Interviewer: What is the target, and where does the binder sit?

Designer: It is a bAvd-like domain-containing protein. The binder, a nanobody, sits on a mostly helical surface where hydrophobic residues lie among charged ones. Every structure and binding effect here is a prediction, however plausible, and none is measured.

Interviewer: These are the sequences, each numbered straight through without antibody numbering.

Target: MAQYDNLPVFKAIYDLLLEVYQRTRNVPRDLRYTLVQDLKNELLDLMVLVYQANGQREKEPLLRKSLEVFMYVRLRIRLLKDMHHLSIPQFAQLCLKTESISKQLTAWHKYSQKVANEEGKDTETKV

Starting nanobody: QVQLQESGGGLVQAGGSLRLSCTTSGLTFSDYVLSWFRQAPGEEREFVGAISWSTGSTDYADSVKGRFTISRDNAKNTFYLQMNSLKTEDTAVYYCAALNLDRFLFNGDLIYWGQGTQVTVSS

Predicted starting complex, target first:
Amino acid sequence: MAQYDNLPVFKAIYDLLLEVYQRTRNVPRDLRYTLVQDLKNELLDLMVLVYQANGQREKEPLLRKSLEVFMYVRLRIRLLKDMHHLSIPQFAQLCLKTESISKQLTAWHKYSQKVANEEGKDTETKV
Amino acid sequence: QVQLQESGGGLVQAGGSLRLSCTTSGLTFSDYVLSWFRQAPGEEREFVGAISWSTGSTDYADSVKGRFTISRDNAKNTFYLQMNSLKTEDTAVYYCAALNLDRFLFNGDLIYWGQGTQVTVSS
Repeated sequence: MAQYDNLPVFKAIYDLLLEVYQRTRNVPRDLRYTLVQDLKNELLDLMVLVYQANGQREKEPLLRKSLEVFMYVRLRIRLLKDMHHLSIPQFAQLCLKTESISKQLTAWHKYSQKVANEEGKDTETKV
Repeated sequence: QVQLQESGGGLVQAGGSLRLSCTTSGLTFSDYVLSWFRQAPGEEREFVGAISWSTGSTDYADSVKGRFTISRDNAKNTFYLQMNSLKTEDTAVYYCAALNLDRFLFNGDLIYWGQGTQVTVSS
């Protein structure tokens, strides 16, 4: 079977989504269908963004959007903790995963900016 | 600038006790969680216990509740993991960590790690 996922950050986001499903099963109904739903959808959107960035030559705009979406992911996880819907152990485990994802996305975005700047320099125009 | 350094690891017989220390420096943020994690060979890193700086509350993984206790010595900038009634499954490298909750909206450093200290529990 061919390996469909040579992108470590895609796997990391997928694993975070699975853990969010597991940790939010018992969250109150009103939050489950609002805050938690938005969190899950943002993680799905993030997976699509990084998958698309992997397949595109012009990666920087997709990776910039990925970082923006990831900010909402981190905020919603913190809100769940602050509202006492994640225990400290659960929150710490999610932080471990989010730090791994953050480092990978940030590094990839920085590299994509370097590539974009070199291409802009080759076609230099007045900016 | 944030540095964490573990000490106190070693070899101990099952049923015994051990106290790990984590000396901290450079913790200038106002909202953080001080934590212990552990990692056995071939396993993922797992949460052991934590203390919230802002509330002082502690919490522990189910596998260690009642056996492990976290405490602080503010004068020494040190926090401890007291491990009692040790079992062979507690064998792991133990890491202390500081989770910087002031910075959670920024990409980058949420977690600062120590280097780890080996704990081996023999039967």

What do V33Y and W53R do?

Designer: The modelled interface improves greatly. In CDR1, Val33 only grazes the target's Ile88, whereas tyrosine reaches its Lys81, Ile88 and Phe91, plausibly filling empty space. Position 53 in CDR2 makes no lasting contact either way, though the changes aren't tested separately. This mutant becomes the baseline.

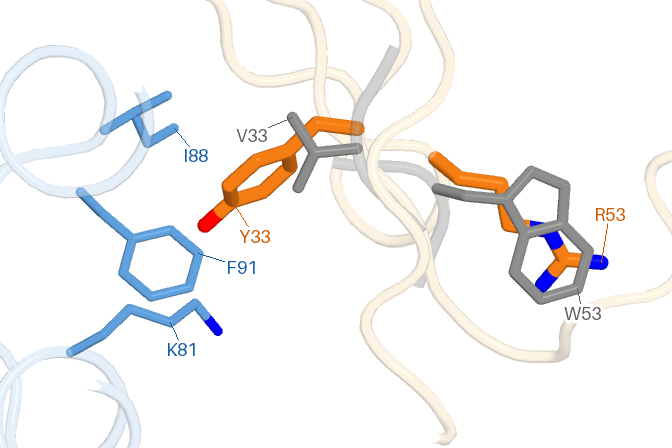
V33Y and W53R with the target's Lys81, Ile88 and Phe91, showing old side chains in gray, new ones in orange and target residues in blue. Dashes in these pictures mark polar contacts in a single prediction; only those that persist from model to model count as bonds in the text.

Interviewer: What about D59F with L99M?

Designer: Predicted affinity falls sharply. In the baseline, CDR2's Asp59 rests against the target's Ile88 and Pro89, and CDR3's Leu99 against its Ala92. The mutant has no reliable placement, so I can't trace the loss to either change.

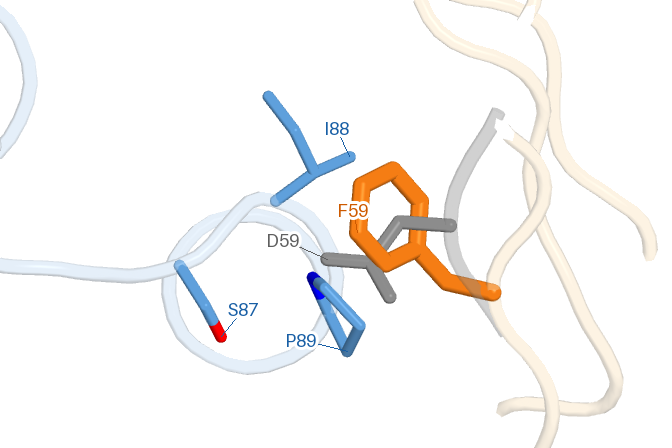
D59F beside the target's Ser87, Ile88 and Pro89.

Interviewer: And Y33F with L101E?

Designer: The modelled interface deteriorates. Phe33 keeps the target's Ile88 and Phe91, trading Lys81 for Ala92. In CDR3, Glu101 retains the backbone hydrogen bond to the target's Arg78 and adds salt bridges to Arg78 and Lys81. But it gives up leucine's contact with Phe91 and approaches the target's negative Asp82, which may outweigh those gains.

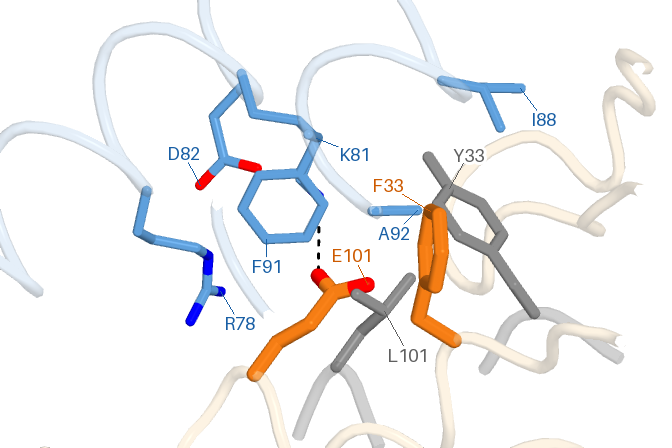
L101E and Y33F among the target's Arg78, Lys81, Asp82, Ile88, Phe91 and Ala92.

Interviewer: How do S30G and N107G fare?

Designer: Predicted affinity is essentially unchanged. Neither binder position holds a steady contact before or after. The framework's Trp113 gains a hydrogen bond to the target's Glu99, but the baseline stays.

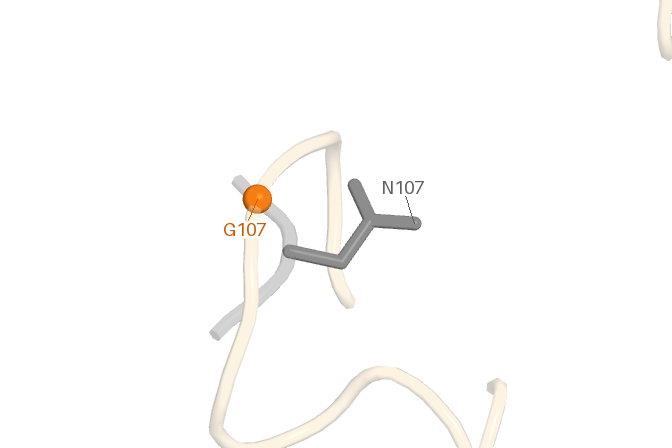
N107G, with no target residue near enough to draw.

Interviewer: What happens with L99Q and L105Y?

Designer: There is a large fall in predicted affinity. The binder's polar Gln99 only brushes the target's Ala92 and Cys95. In CDR3, Leu105 lies against the target's Leu75, while tyrosine merely skims Arg74. Losing snug hydrophobic contact at both places is a likely cause.

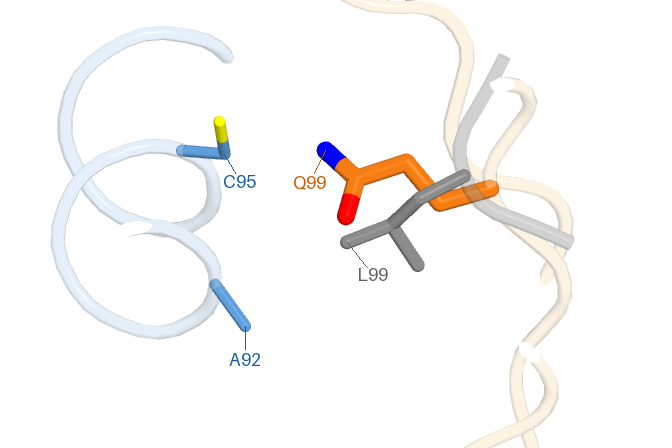
L99Q near the target's Ala92 and Cys95.

Interviewer: And D59N with L105I?

Designer: The modelled interface deteriorates badly. The original residues touch the target's Ile88 and Pro89, and its Leu75, respectively. Removing a charge and moving a branch look like mild changes, yet no dependable pose emerges, and the contacts don't explain why.

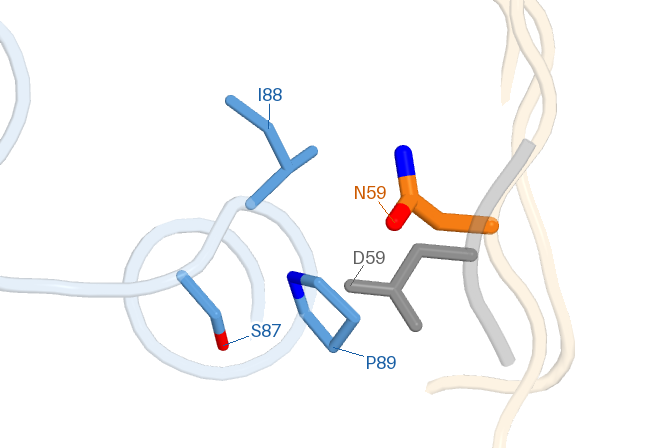
D59N beside the target's Ser87, Ile88 and Pro89.

Interviewer: What comes of L99E and L101R?

Designer: Predicted affinity falls steeply, with no trustworthy pose. Both binder leucines have hydrophobic partners on the target, Ala92 and Phe91. Charges may be costly there, and Arg101 could also be repelled by the target's Arg78 and Lys81.

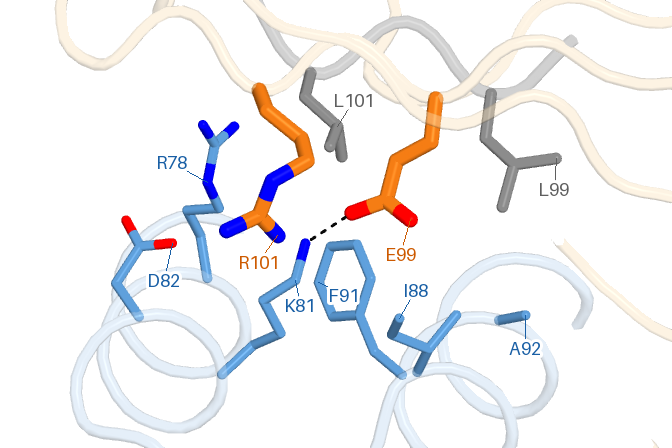
L101R and L99E with the target's Arg78, Lys81, Asp82, Ile88, Phe91 and Ala92.

Interviewer: How about D59P with L101I?

Designer: The modelled interface deteriorates. Pro59 still meets the target's Ile88 and Pro89, and Ile101 keeps Phe91 and the backbone bond to Arg78. Elsewhere, the binder's Tyr33 loses the target's Lys81, and its Phe47 loses Ile88. That might reflect a small shift, but it explains little.

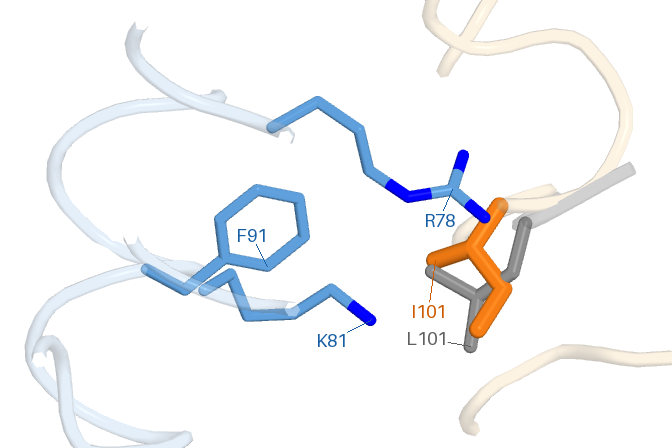
L101I with the target's Arg78, Lys81 and Phe91.

Interviewer: What do R103G and D109E do?

Designer: Predicted affinity rises substantially. These CDR3 positions go from no steady contact to light touches, Gly103 on the target's Arg74 and Glu109 on its Lys103. The binder's Phe104, however, now also reaches the target's Ile77 and Thr98, and its Asp31 forms a salt bridge with Arg78, although some contacts fade elsewhere. Glycine may let the loop settle while removing a positive charge near the target's arginines, but its share isn't isolated. This is the new baseline.

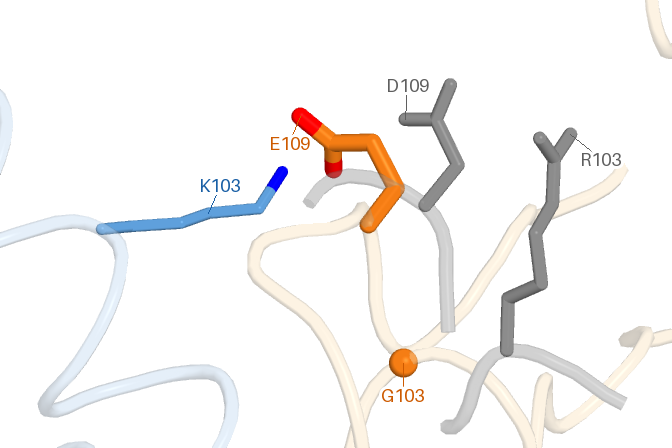
D109E and R103G, with the target's Lys103.

Interviewer: And F104L with N107V?

Designer: Predicted affinity falls. The binder's Phe104 nestles among the target's Arg74, Ile77, Arg78, Phe91, Cys95 and Thr98, while the smaller leucine holds no steady contact. Asn107 hydrogen-bonds to the target's Arg74 in this baseline, which valine's side chain cannot do. Either loss could matter.

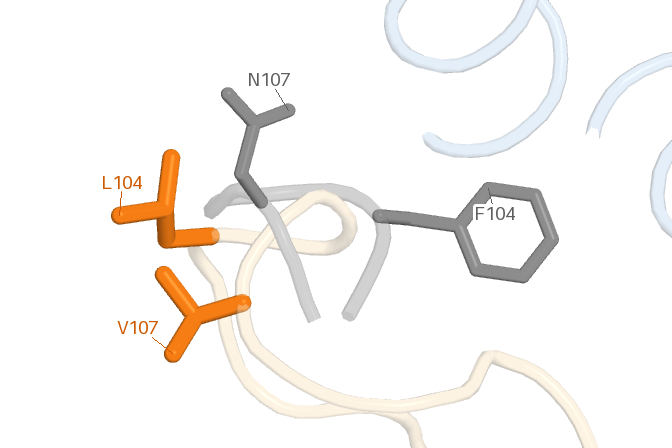
F104L and N107V, with the old binder laid onto the new pose and no target residue close enough to draw.

Interviewer: What about N107D and I111D?

Designer: The modelled interface deteriorates severely, leaving no credible pose. Besides altering the binder's hydrogen bond partner for Arg74, this replaces CDR3's Ile111, which lies against the target's Cys95, Leu96 and Glu99. Aspartate there would presumably sacrifice hydrophobic contact and face a like charge.

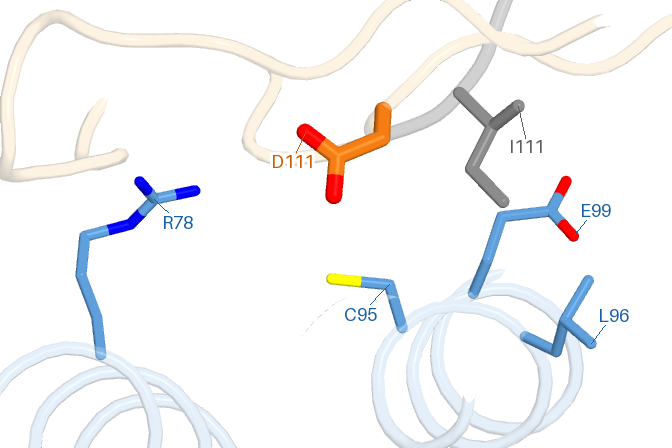
I111D with the target's Arg78, Cys95, Leu96 and Glu99.

Interviewer: How do Y33V and G103R fare?

Designer: Predicted affinity falls a long way. Val33 loses tyrosine's contact with the target's Phe91 and scarcely reaches Ile88. Arg103 grazes the target's Arg78 instead of Arg74, and the binder's Phe104 loses Ile77, Cys95 and Thr98. Since the binder's Arg53 and Glu109 remain, Tyr33, Gly103 or both appear important.

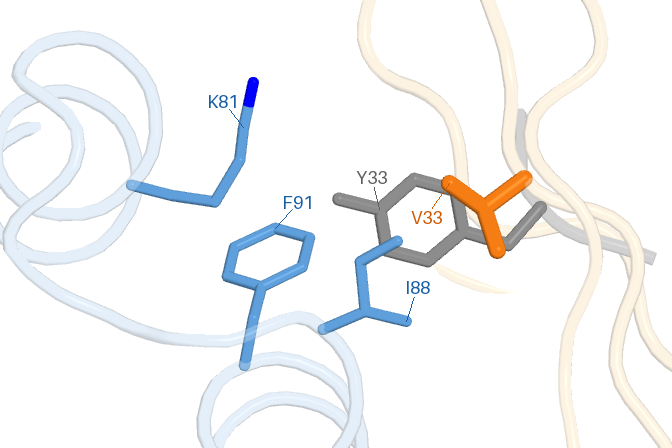
Y33V with the target's Lys81, Ile88 and Phe91.

Interviewer: And S57F with F106Y?

Designer: The modelled interface holds about level. Position 57 in CDR2 only skims the target's Ile88 with either side chain, and position 106 in CDR3 loses a faint touch on Arg74. The binder's Gly103 and Gly108 gain backbone hydrogen bonds to that arginine without evident benefit, so the baseline stands.

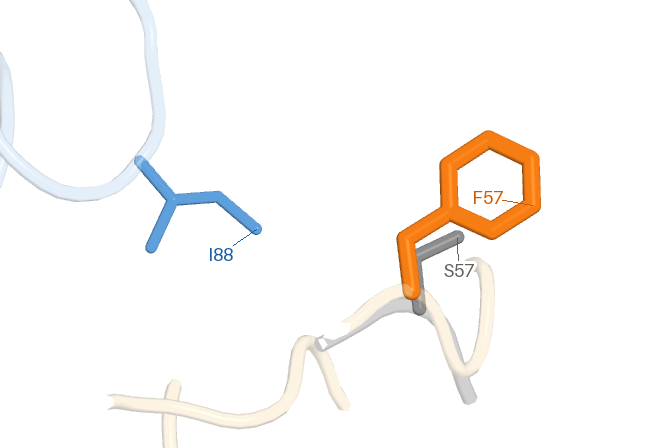
S57F near the target's Ile88.

Interviewer: What happens with D59L and L99R?

Designer: Predicted affinity falls heavily, and the binder has no convincing placement. Asp59's contacts with the target's Ile88 and Pro89 might seem to suit leucine, but any benefit is invisible here. Arg99 puts a long, charged side chain where leucine meets the target's Ala92 and Cys95, probably a poor fit.

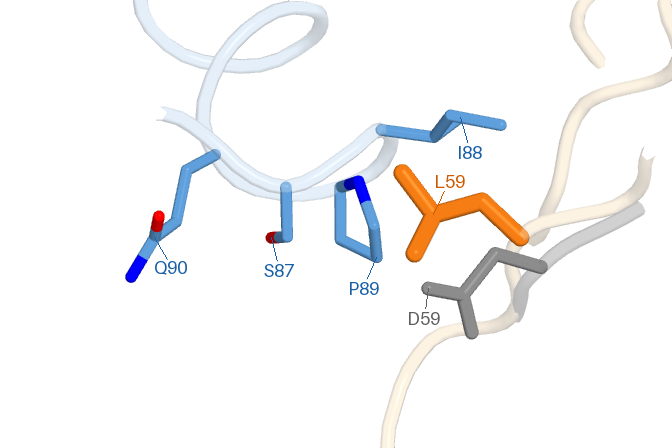
D59L, laid onto the earlier design's pose, with the target's Ser87, Ile88, Pro89 and Gln90.

Interviewer: And L99G with F104N?

Designer: The modelled interface deteriorates drastically, with no reliable pose. Glycine removes the side chain covering the target's Ala92 and Cys95, and asparagine replaces the ring lying between its arginines, Phe91 and Cys95. Too little hydrophobic surface may remain to seat CDR3.

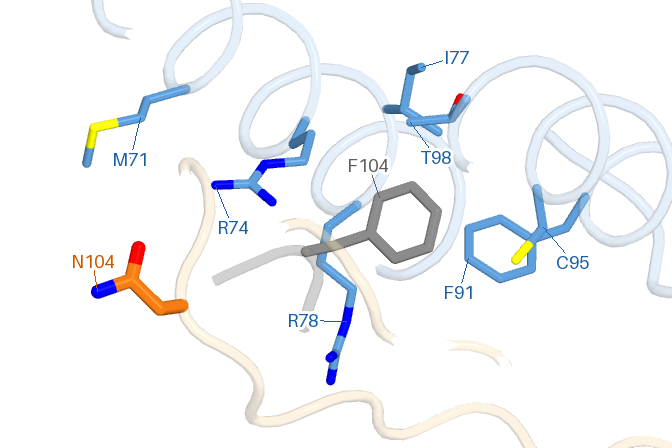
F104N, laid onto the earlier design's pose, with the target's Met71, Arg74, Ile77, Arg78, Phe91, Cys95 and Thr98.

Interviewer: Which design comes out best?

Designer: The one carrying V33Y, W53R, R103G and D109E, with predicted affinity far above the start and a confidently modelled interface.

Its sequence is: QVQLQESGGGLVQAGGSLRLSCTTSGLTFSDYYLSWFRQAPGEEREFVGAISRSTGSTDYADSVKGRFTISRDNAKNTFYLQMNSLKTEDTAVYYCAALNLDGFLFNGELIYWGQGTQVTVSS

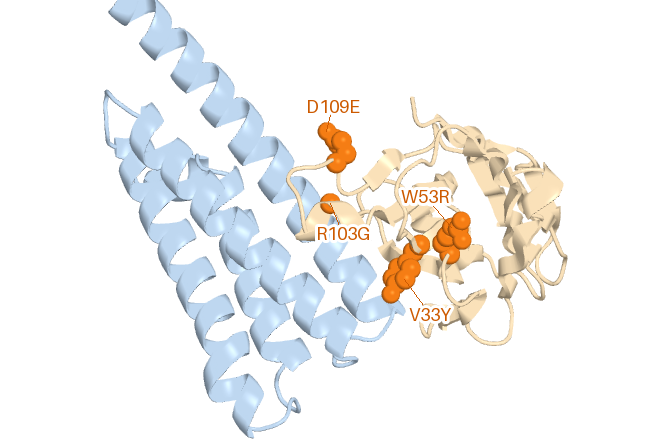
The whole final complex, with the target pale blue, the binder pale orange and side chains that differ from the start as orange spheres.

Interviewer: So what does this target want from a binder?

Designer: The predictions favor hydrophobic cover along the target's helix from Ile88 to Thr98. On the binder, that means aromatic Tyr33 and Phe104 and aliphatic Leu99, Leu101 and Ile111, supported by framework Phe37, Phe47 and Trp113. The target's Arg78 takes a salt bridge from Asp31 and a backbone bond from Leu101, while its Arg74 takes a hydrogen bond from Asn107. The favored CDR3 also has a small, flexible Gly103, accompanied by Glu109.

The predictions disfavor shrinking the aromatic side chains or putting charge at binder positions 99, 101 and 111, even when it brings salt bridges. Every mutant replacing Asp59, Leu99 or Leu105 also loses predicted affinity, so keeping them is favored. Because the changes come in pairs, these preferences for individual positions remain inferences.